# Reshaping a nanobody against a Trichoderma SRR1-like protein

The target is an SRR1-like domain-containing protein from the fungus Trichoderma, and the sequence used may be just one domain of it. The site is built largely from loops and short helical stretches, mixing aromatic side chains, charged groups and exposed backbone.

Target sequence: MEDAAIAEMMAEIQQNPPEEEWTLVPVRKGKGGRPKPVPDPTDVKAILSQPTMRPRSILASSSKEAIAGQHFYILRDYKESRECRVLQALINVFKAEIKGSEDPITKAICLGIGSFDPDNGSWITKERTHMQFAAFSIILDELLIFQEPAFNESDAEFITSLGHEVVESPAAFDKVDSTTFVFGIHLYRDIYAQVFKNGEYPALFVGTGWNVWSNVSFRWTAEENHSLALLKAMETTHKRFPFPETPGKNIFYGTSIYWAST

Starting nanobody (VHH, 121 residues): QVQLVESGGGLVQAGGSLRLSCAASGFTDTIDQMAWYRQAPGKEREWVAAIDVYDDSTRYADSVKGRFTISRDNAKNTVYLQMNSLKPEDTAVYYCNVLAVGPRRKINYYWGQGTQVTVSA

Predicted structure:
Amino acid sequence: MEDAAIAEMMAEIQQNPPEEEWTLVPVRKGKGGRPKPVPDPTDVKAILSQPTMRPRSILASSSKEAIAGQHFYILRDYKESRECRVLQALINVFKAEIKGSEDPITKAICLGIGSFDPDNGSWITKERTHMQFAAFSIILDELLIFQEPAFNESDAEFITSLGHEVVESPAAFDKVDSTTFVFGIHLYRDIYAQVFKNGEYPALFVGTGWNVWSNVSFRWTAEENHSLALLKAMETTHKRFPFPETPGKNIFYGTSIYWAST
Amino acid sequence: QVQLVESGGGLVQAGGSLRLSCAASGFTDTIDQMAWYRQAPGKEREWVAAIDVYDDSTRYADSVKGRFTISRDNAKNTVYLQMNSLKPEDTAVYYCNVLAVGPRRKINYYWGQGTQVTVSA
């Protein structure tokens, strides 16, 4: 740590670690609940072929105006938070370093942020999506590109009403290059494999860090091994900092921010 | 709806053994792996061991290799940590962790409330 501001942020985080007691409070429906089958983790085509738009829930659905109202509240509170202040200090550091590089950021891609209007109406799910968007928009707020197959019409309308672009999966993966900011929170490793498939590092990457994958992933396809090796190599070719987290919430658990510096 | 309940913690003398259990219930997403973490007072939470739910492959932190064994019972959706040759530095709150994979490959991390393990000299 060569920057006094970064050292100060690290010391603060070490003294005030994120809350680690996040467990959903259950509404019991039965004990023997069996998880639904997940597609084979090696079947990227099946994953990427899922629809990019879903019908509205049969529960109450939200308009783009309702989503915007909810977002205004969450963004306002986030902007006043300690974790946002840490993020802002970190942004000042990496923007100065990237701006002096030969590969400035020319596009920002948000992957898999979830729906602002989930089928089950869960506030916890809504809050997660709003918080991730709040953080993404604090880092960069111009001409953002979103790829989220779970978006419904209201999700897409909310994003496009802000002047941002929504693309269908898998179009965003081919846009990733050394001038790209990639933001993808809590995605399974096969999605990150698509981020790195062209062998180029993003200028700025926010996602699950190598410190998590090195401990927890055992079943890797050849493509996943390649992409995780690139993520591992970023530990030495990029600067890394833990992404600031809200105490008691797991919005950014295990998330790191990596940036290329000269 | 999701619950992780740890048990089996307690006070034990150095060189002793304990077996921790974590029962998982209420999951609608697919569980990908189960793990144990621990946190000593004034320290950050650290990873201890993990087991892959698909093929039962295991991994361990260097500080516990050869002494701890993670296992699970698929029928009961329960993960265990057998802790042998305990040392005072193993004193911590032990947390169960589950990584679950939801639709469109979005993942969720779930944590139990923890169980205290105290190893006296």
């Amino acid at each position: 740590m060569e920057d006094a501001a970064i050292a100060e942020m690290m010391a603060e985080i070490q003294q005030n670690p994120p809350e680690e007691e996040w467990t959903l409070v259950p509404v019991r429906k039965g004990k023997g609940g069996r998880p639904k089958p997940v597609p084979d983790p090696t079947d990227v085509k099946a994953i990427l072929s899922q629809p990019t738009m879903r019908p509205r829930s049969i529960l109450a659905s939200s308009s783009k105006e309702a989503i915007a109202g909810q977002h205004f509240y969450i963004l306002r509170d986030y902007k006043e938070s300690r974790e946002c202040r840490v993020l802002q200090a970190l942004i000042n550091v990496f923007k100065a370093e990237i701006k002096g590089s030969e590969d400035p950021i020319t596009k920002a891609i948000c992957l898999g942020i979830g729906s602002f209007d989930p089928d089950n109406g869960s506030w916890i799910t809504k809050e997660r999506t709003h918080m991730q968007f709040a953080a993404f928009s604090i880092i960069l707020d111009e001409l953002l590109i979103f790829q989220e197959p779970a978006f419904n019409e209201s999700d897409a309308e909310f994003i496009t009403s802000l002047g941002h672009e929504v693309v269908e999966s898998p179009a965003a993966f081919d846009k990733v290059d050394s001038t790209t900011f990639v933001f993808g929170i809590h995605l399974y490793r096969d999605i990150y494999a698509q981020v790195f498939k062209n062998g180029e590092y993003p200028a700025l990457f926010v996602g699950t860090g190598w410190n998590v994958w090195s401990n927890v992933s055992f079943r890797w396809t050849a493509e996943e091994n390649h992409s995780l090796a690139l993520l591992k190599a970023m530990e030495t070719t990029h600067k890394r900092f833990p992404f600031p987290e809200t105490p008691g919430k797991n919005i950014f658990y295990g998330t790191s921010i990596y940036w290329a510096s000269t | 709806q999701v619950q992780l309940v740890e048990s089996g913690g307690g006070l034990v003398q150095a060189g002793g053994s304990l077996r921790l259990s974590c029962a998982a219930s209420g999951f609608t997403d697919t569980i990908d792996q189960m793990a144990w973490y621990r946190q000593a007072p004034g320290k950050e939470r650290e990873w201890v061991a993990a087991i892959d739910v698909y093929d039962d492959s295991t991994r361990y932190a260097d500080s516990v290799k050869g002494r701890f064994t993670i296992s699970r019972d698929n029928a009961k959706n329960t993960v265990y940590l057998q802790m042998n040759s305990l040392k005072p530095e193993d004193t911590a709150v032990y947390y169960c962790n589950v990584l679950a994979v939801g639709p469109r490959r979005k993942i969720n991390y779930y944590w139990g409330q923890g169980t205290q393990v105290t190893v006296s000299a």

Residues are numbered sequentially along each chain, without an antibody numbering scheme. All structures and binding outcomes here are a computer model's predictions, not measurements.

At the start, the nanobody's CDR3 lies along target His186 to Tyr188, CDR1 also meets Tyr188, and CDR2 faces the stretch from target Ser214 to Arg219. Each round tests one or more replacements on the baseline, meaning the best design so far.

## The CDR loops along His186 and Tyr188

Round 1 tries K106N in CDR3. The binder's Lys106 hydrogen-bonds to target Gln132 and the backbone of Gly112 and Ile185, and rests against His186. The predicted effect is negative. Asn106 only grazes His186, and the pose shifts, bringing binder Arg45 against target Trp22. Asparagine is probably too short to reach the lysine's partners.

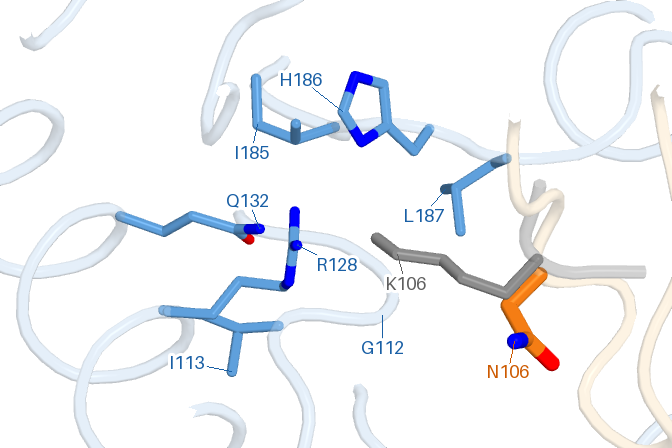
K106N is shown near target Gly112, Gln132, Ile185 and His186, with the old side chain gray, the new one orange and target residues blue. In every panel, a dashed line is a polar contact in that particular model; the text counts only contacts that most of the models share.

Round 2 makes D32Y in CDR1, where the aspartate lies against target Tyr188 and hydrogen-bonds to it. The variant scores far below the baseline, and the model cannot place it reliably. A bulky ring may be a poor substitute for a compact, charged hydrogen-bond acceptor.

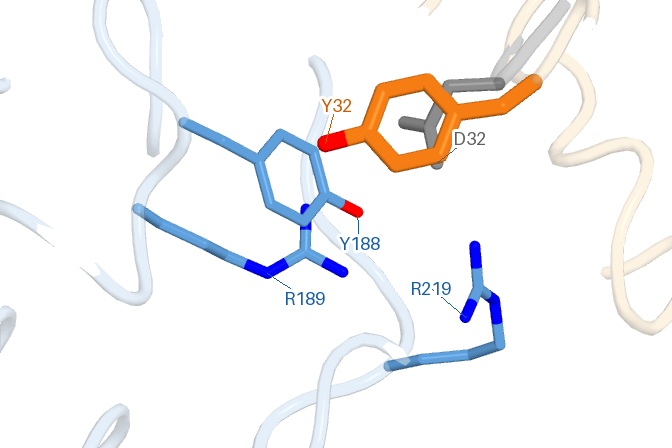
D32Y is overlaid on the earlier pose, near target Tyr188 and Arg189.

Round 3 combines D55Y/R59K/Y109P. In CDR2, Asp55 touches target Arg219 and Arg59 bonds to the backbone of Ser214, while CDR3's Tyr109 leans on His186 and Tyr253. The predicted effect is strongly negative, with no dependable pose. Proline removes a ring and constrains the backbone, but any of the three replacements could be responsible.

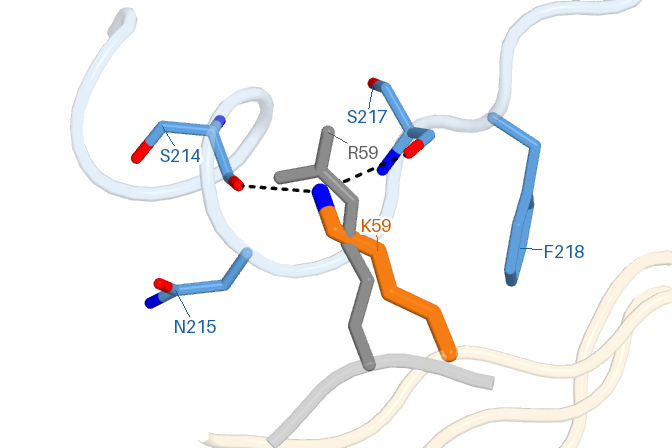
R59K is shown with target Ser214, Asn215, Ser217 and Phe218.

## The rim of the site and the neighboring loops

In round 4, S57N changes a CDR2 serine that has no consistent target contact. It scores below the baseline. Asn57 brushes target Phe218, and in the shifted pose binder Tyr54 bonds to the backbone of target Val38. These contacts do not explain the drop.

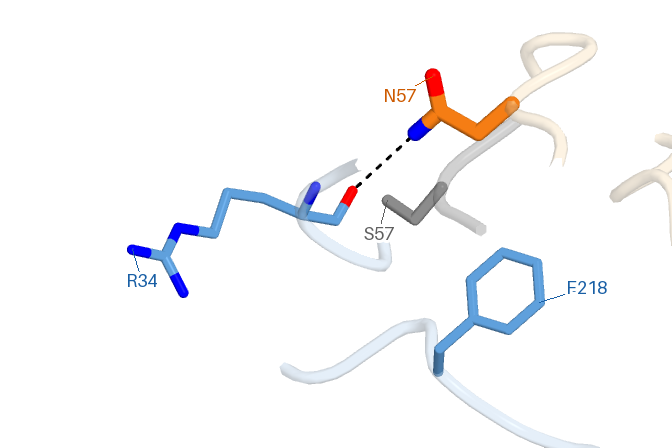
S57N is shown with target Arg34 and Phe218.

Round 5 tests T30I in CDR1, where the threonine skims target Pro37 and Val38. The predicted effect is neutral, and the baseline stays. The pose moves and Ile30 finds no lasting partner, suggesting that this position contributes little.

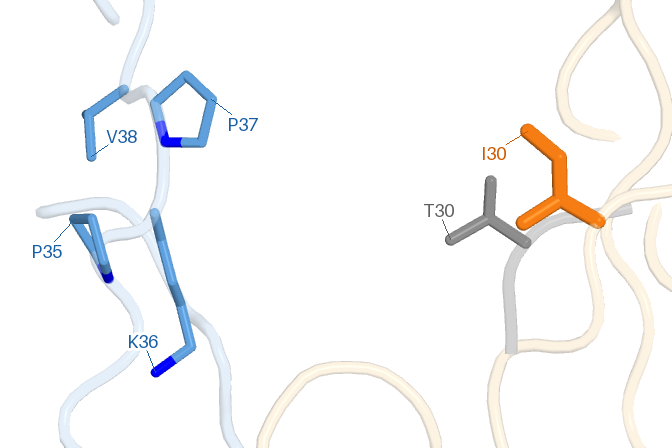
T30I is shown beside target Pro35 to Val38.

Round 6 brings D32I/Q33E/R104K. Asp32 bonds to target Tyr188, its neighbor Gln33 touches Val216, and CDR3's Arg104 lies over Pro149 and Ala150. This design falls far below the baseline and has no trustworthy pose. Losing Asp32 again is a plausible cause, though it is not isolated here.

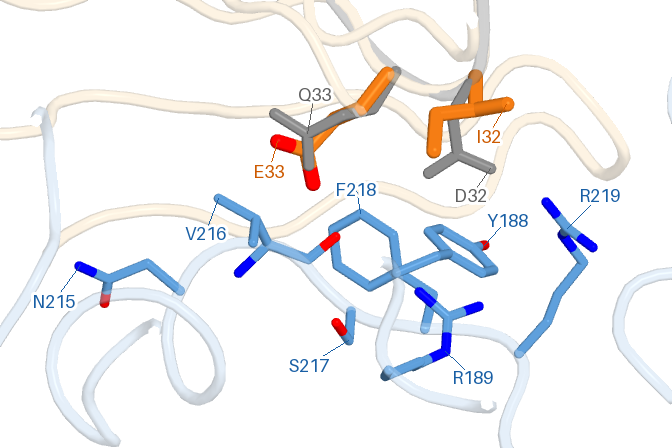
D32I/Q33E is overlaid on the earlier pose, near target Tyr188, Arg189 and Val216.

Round 7 introduces F27W/Y54F/V101F, one in each CDR. Phe27 has no regular partner, Tyr54 rests on target Arg219, and Val101 sits against Tyr188. The predicted effect is sharply negative, and the binding position becomes uncertain. Larger rings at 27 or 101 might crowd the loops, but that is conjecture.

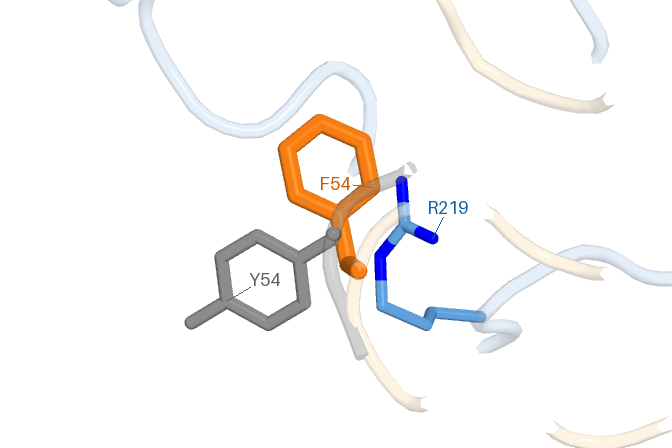
Y54F is shown next to target Arg219.

Round 8 applies S57I/R104Q/N108D. Ser57 is unengaged, Arg104 covers target Pro149 and Ala150, and Asn108 hydrogen-bonds to Arg128. The variant scores about level with the baseline and is not kept. In an altered pose, Ile57 meets target Phe218, Gln104 retains only Pro149, and Asp108 forms a salt bridge with Arg128. Gains and losses may cancel, so an attractive new charge pair does not guarantee a better prediction.

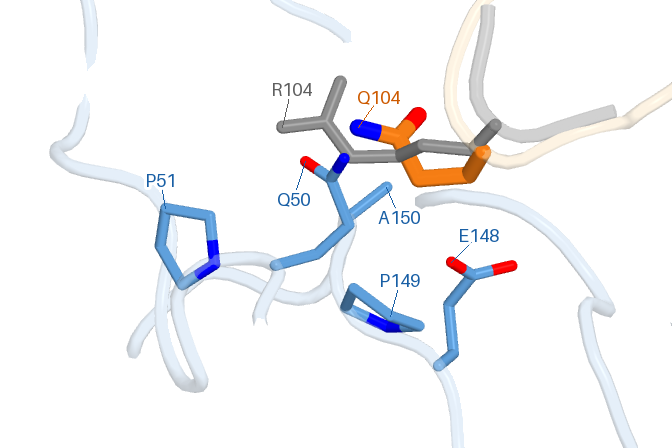
R104Q is shown near target Glu148, Pro149 and Ala150.

## CDR2 at Arg219 and CDR3 between Arg128 and Tyr253

Round 9 tries I31L/Y54T/Y109R. Ile31 in CDR1 makes no stable contact, Tyr54 touches target Arg219, and Tyr109 touches His186 and Tyr253. The result is far below the baseline, with no reliable geometry to inspect. One possible cost is putting a flexible, charged arginine where a ring met other rings.

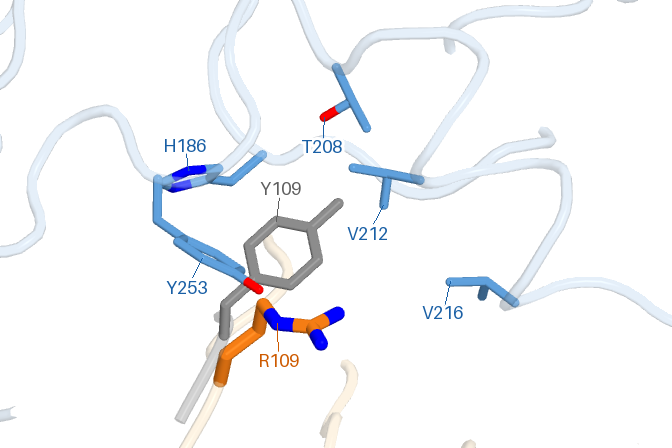
Y109R is shown with target His186, Val212 and Tyr253.

Round 10 makes D29S/T58D/K106S. Neither Asp29 in CDR1 nor Thr58 in CDR2 holds the target, whereas Lys106 bonds to target Gly112, Gln132 and Ile185. The predicted effect is heavily negative, and the model settles on no clear pose. A shortened residue 106 would echo round 1, although the other replacements may contribute.

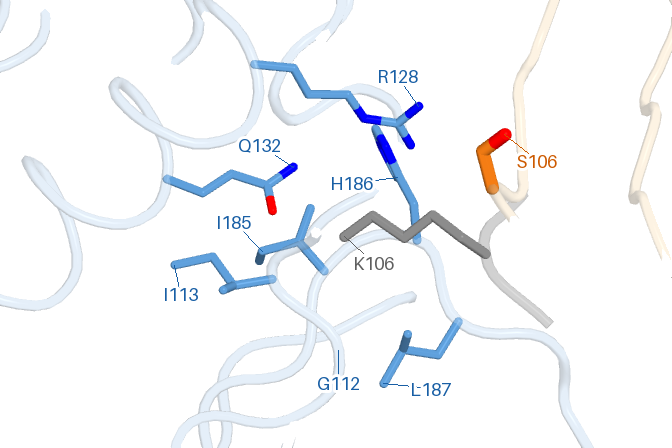
K106S is overlaid on the earlier pose, near target Gly112, Gln132 and Ile185.

In round 11, D32Y/D55G/N108D alters the binder's contacts with target Tyr188, Arg219 and Arg128, respectively. It scores well below the baseline, without a credible placement. D32Y alone already caused a large drop, so little can be learned about its companions.

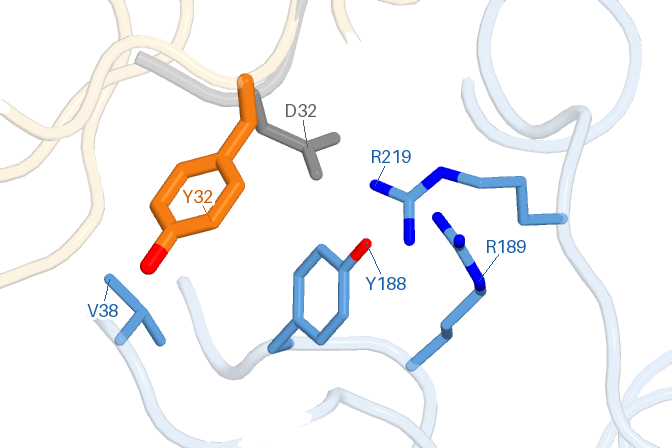
D32Y is overlaid on the earlier pose, with target Val38, Tyr188, Arg189 and Arg219.

Round 12 tests Y54D/N108Y/Y109R, replacing the residues that meet target Arg219, Arg128 and the His186/Tyr253 pair. The predicted effect is strongly negative, and the pose is unresolved. As in round 9, positions 54 and 109 both lose their rings, so their effects cannot be separated.

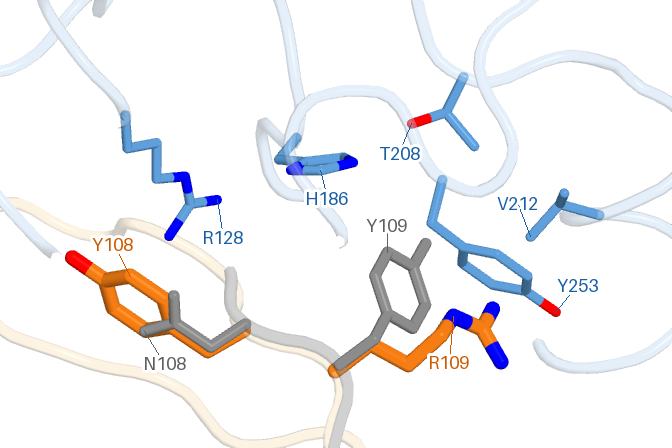
N108Y/Y109R is overlaid on the earlier pose, near target Arg128, His186 and Tyr253.

Round 13 combines I31L/K106R/Y109F. Ile31 is unengaged, Lys106 bonds to target Gly112, Gln132 and Ile185, and Tyr109 lies against His186 and Tyr253. The predicted effect is positive, and all three replacements enter the baseline.

The pose adjusts, with Leu31 still free of regular contacts. Arg106 bonds to the backbone of target Gly112 and Ile113, despite the like charge of nearby Arg128. Phe109 nestles against target Val212 and Tyr253, and binder Ile107 now reaches Trp213. Keeping a long basic side chain while improving the nonpolar fit may explain the gain, but no single replacement can be credited.

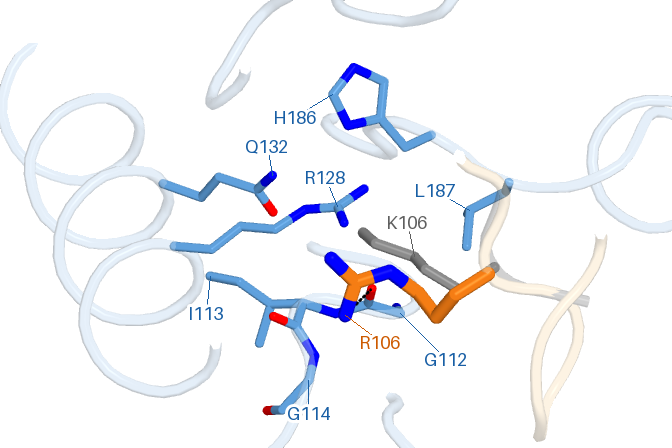
K106R is shown with target Gly112, Ile113 and Arg128.

## The loop from Asn215 to Arg219 and the surface beside Trp213

Round 14 makes Y54G in CDR2, where the tyrosine now touches target Val38 as well as Arg219. The variant scores far above the baseline and takes its place.

Gly54 has no steady contact of its own, but the binder repositions. Its Asp55 forms a salt bridge with target Arg219, Gln33 meets Ser217, and framework Trp47 bonds to the backbone of Asn215, while Asp52 leaves Phe218. Removing the side chain, or gaining glycine's backbone freedom, probably lets the neighbors seat better. Phenylalanine, threonine and aspartate appeared here only in combinations that scored far lower, so the benefit is shown for glycine alone.

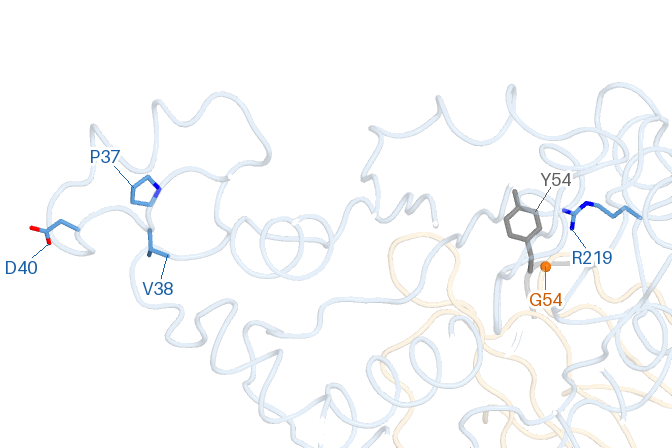
Y54G is shown near target Val38 and Arg219.

Round 15 tries D32E/I107F/F109L. Asp32 now pairs with target Arg189 as well as bonding to Tyr188. Ile107 bonds backbone to backbone with His186 and contacts it along with Leu187, Tyr188, Thr208 and Trp213, while Phe109 touches Val212 and Tyr253. The predicted effect is strongly negative.

Phe107 keeps the isoleucine's partners, but Glu32 only skims target Tyr188 and Leu109 loses Val212. As the pose moves, binder Gln33 leaves target Val216, and binder Trp47 and Ser57 lose bonds to Asn215 and Ser217. The fit seems sensitive to length and shape even when charge or hydrophobicity is conserved.

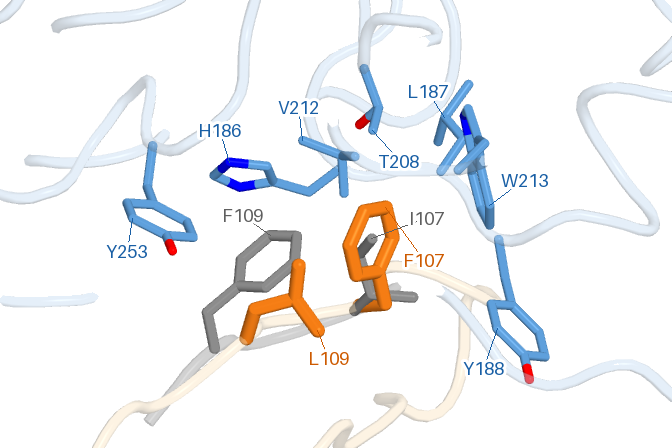
I107F/F109L is shown with target His186, Val212, Trp213 and Tyr253.

Round 16 applies S57Y/L99V/F109Y. Ser57 now hydrogen-bonds to target Ser217, CDR3's Leu99 lightly touches Val212 and Trp213, and Phe109 contacts Val212 and Tyr253. The design lands far below the baseline, and its placement is uncertain. Tyrosine at 109 was workable in the starting design, so a bulky residue at the newly engaged position 57 is a reasonable suspect, though unproven.

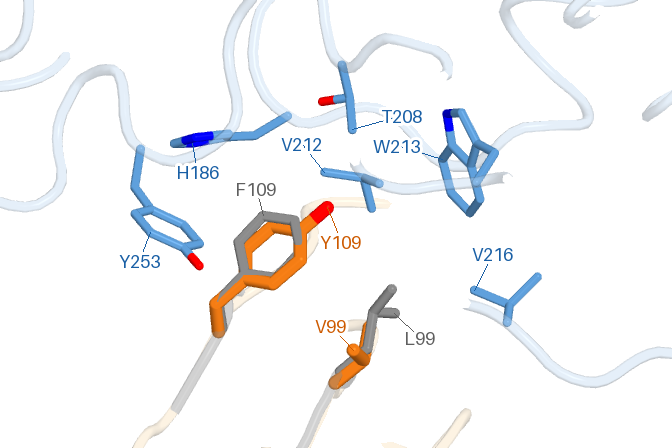
L99V/F109Y is overlaid on the earlier pose, near target Val212, Trp213 and Tyr253.

Round 17 tests R106V. In this baseline, Arg106 sits close to target Arg128 and no longer shows its earlier hydrogen bonds. The predicted effect is negative by a wide margin. Val106 makes only glancing contact with target Gly112, His186 and Leu187. The pose shifts, and binder Phe109 gains target His186, but Gln33 loses Ser217 and Trp47 loses its bond to Asn215. As with asparagine, a short side chain seems unable to hold CDR3 in place, even though it removes an apparent repulsion.

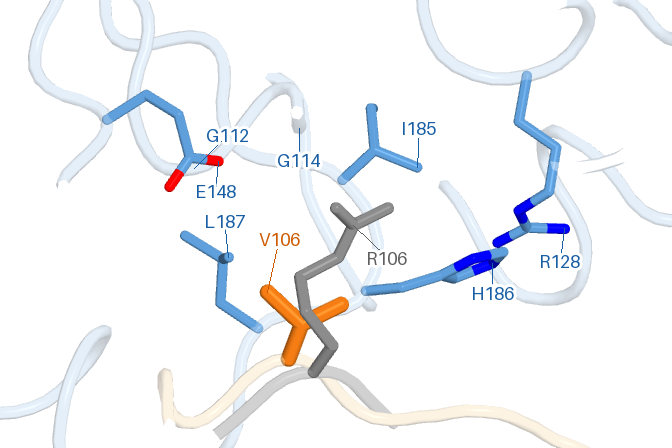
R106V is shown with target Gly112, Arg128, His186 and Leu187.

## The whole interface

The best design comes from round 14 and carries I31L/Y54G/K106R/Y109F. It scores far above the starting nanobody, with a confidently predicted interface.

Final sequence: QVQLVESGGGLVQAGGSLRLSCAASGFTDTLDQMAWYRQAPGKEREWVAAIDVGDDSTRYADSVKGRFTISRDNAKNTVYLQMNSLKPEDTAVYYCNVLAVGPRRRINFYWGQGTQVTVSA

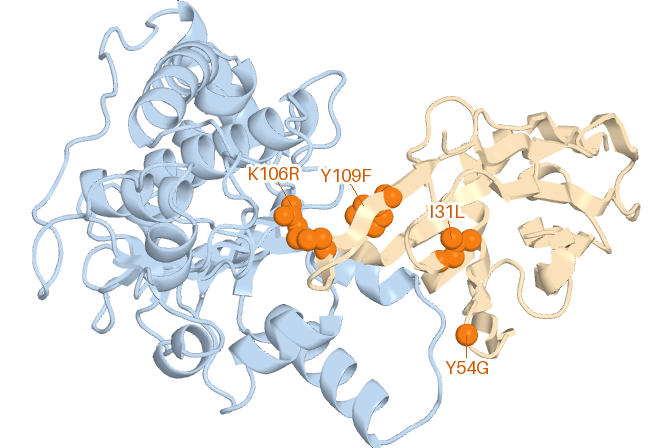
The final complex shows the target in pale blue and the binder in pale orange, with side chains that differ from the start as orange spheres.

The predictions favor a binder that holds two stretches of this target. Along target His186 to Ile191, binder Arg105 and Ile107 provide backbone hydrogen bonds, with Arg105 also pairing with Asp190 and Ile107 filling a largely nonpolar surface. Binder Arg104 adds a salt bridge to target Glu148. Around this core, the model prefers a short acid at 32 for target Tyr188 and Arg189, a long basic side chain at 106, and an aromatic ring at 109 against Val212 and Tyr253.

Along target Ser214 to Arg219, the favored binder offers hydrogen bonds from Gln33, Trp47, Ser57, Thr58 and Arg59, an acid at 55 for Arg219, and glycine at 54, which appears to let these neighbors settle. Several of these roles rest on modelled contacts rather than single replacements. The predictions argue most directly against tyrosine at 32 and short side chains at 106, and more tentatively against losing the ring at 109 or adding a large ring at 57.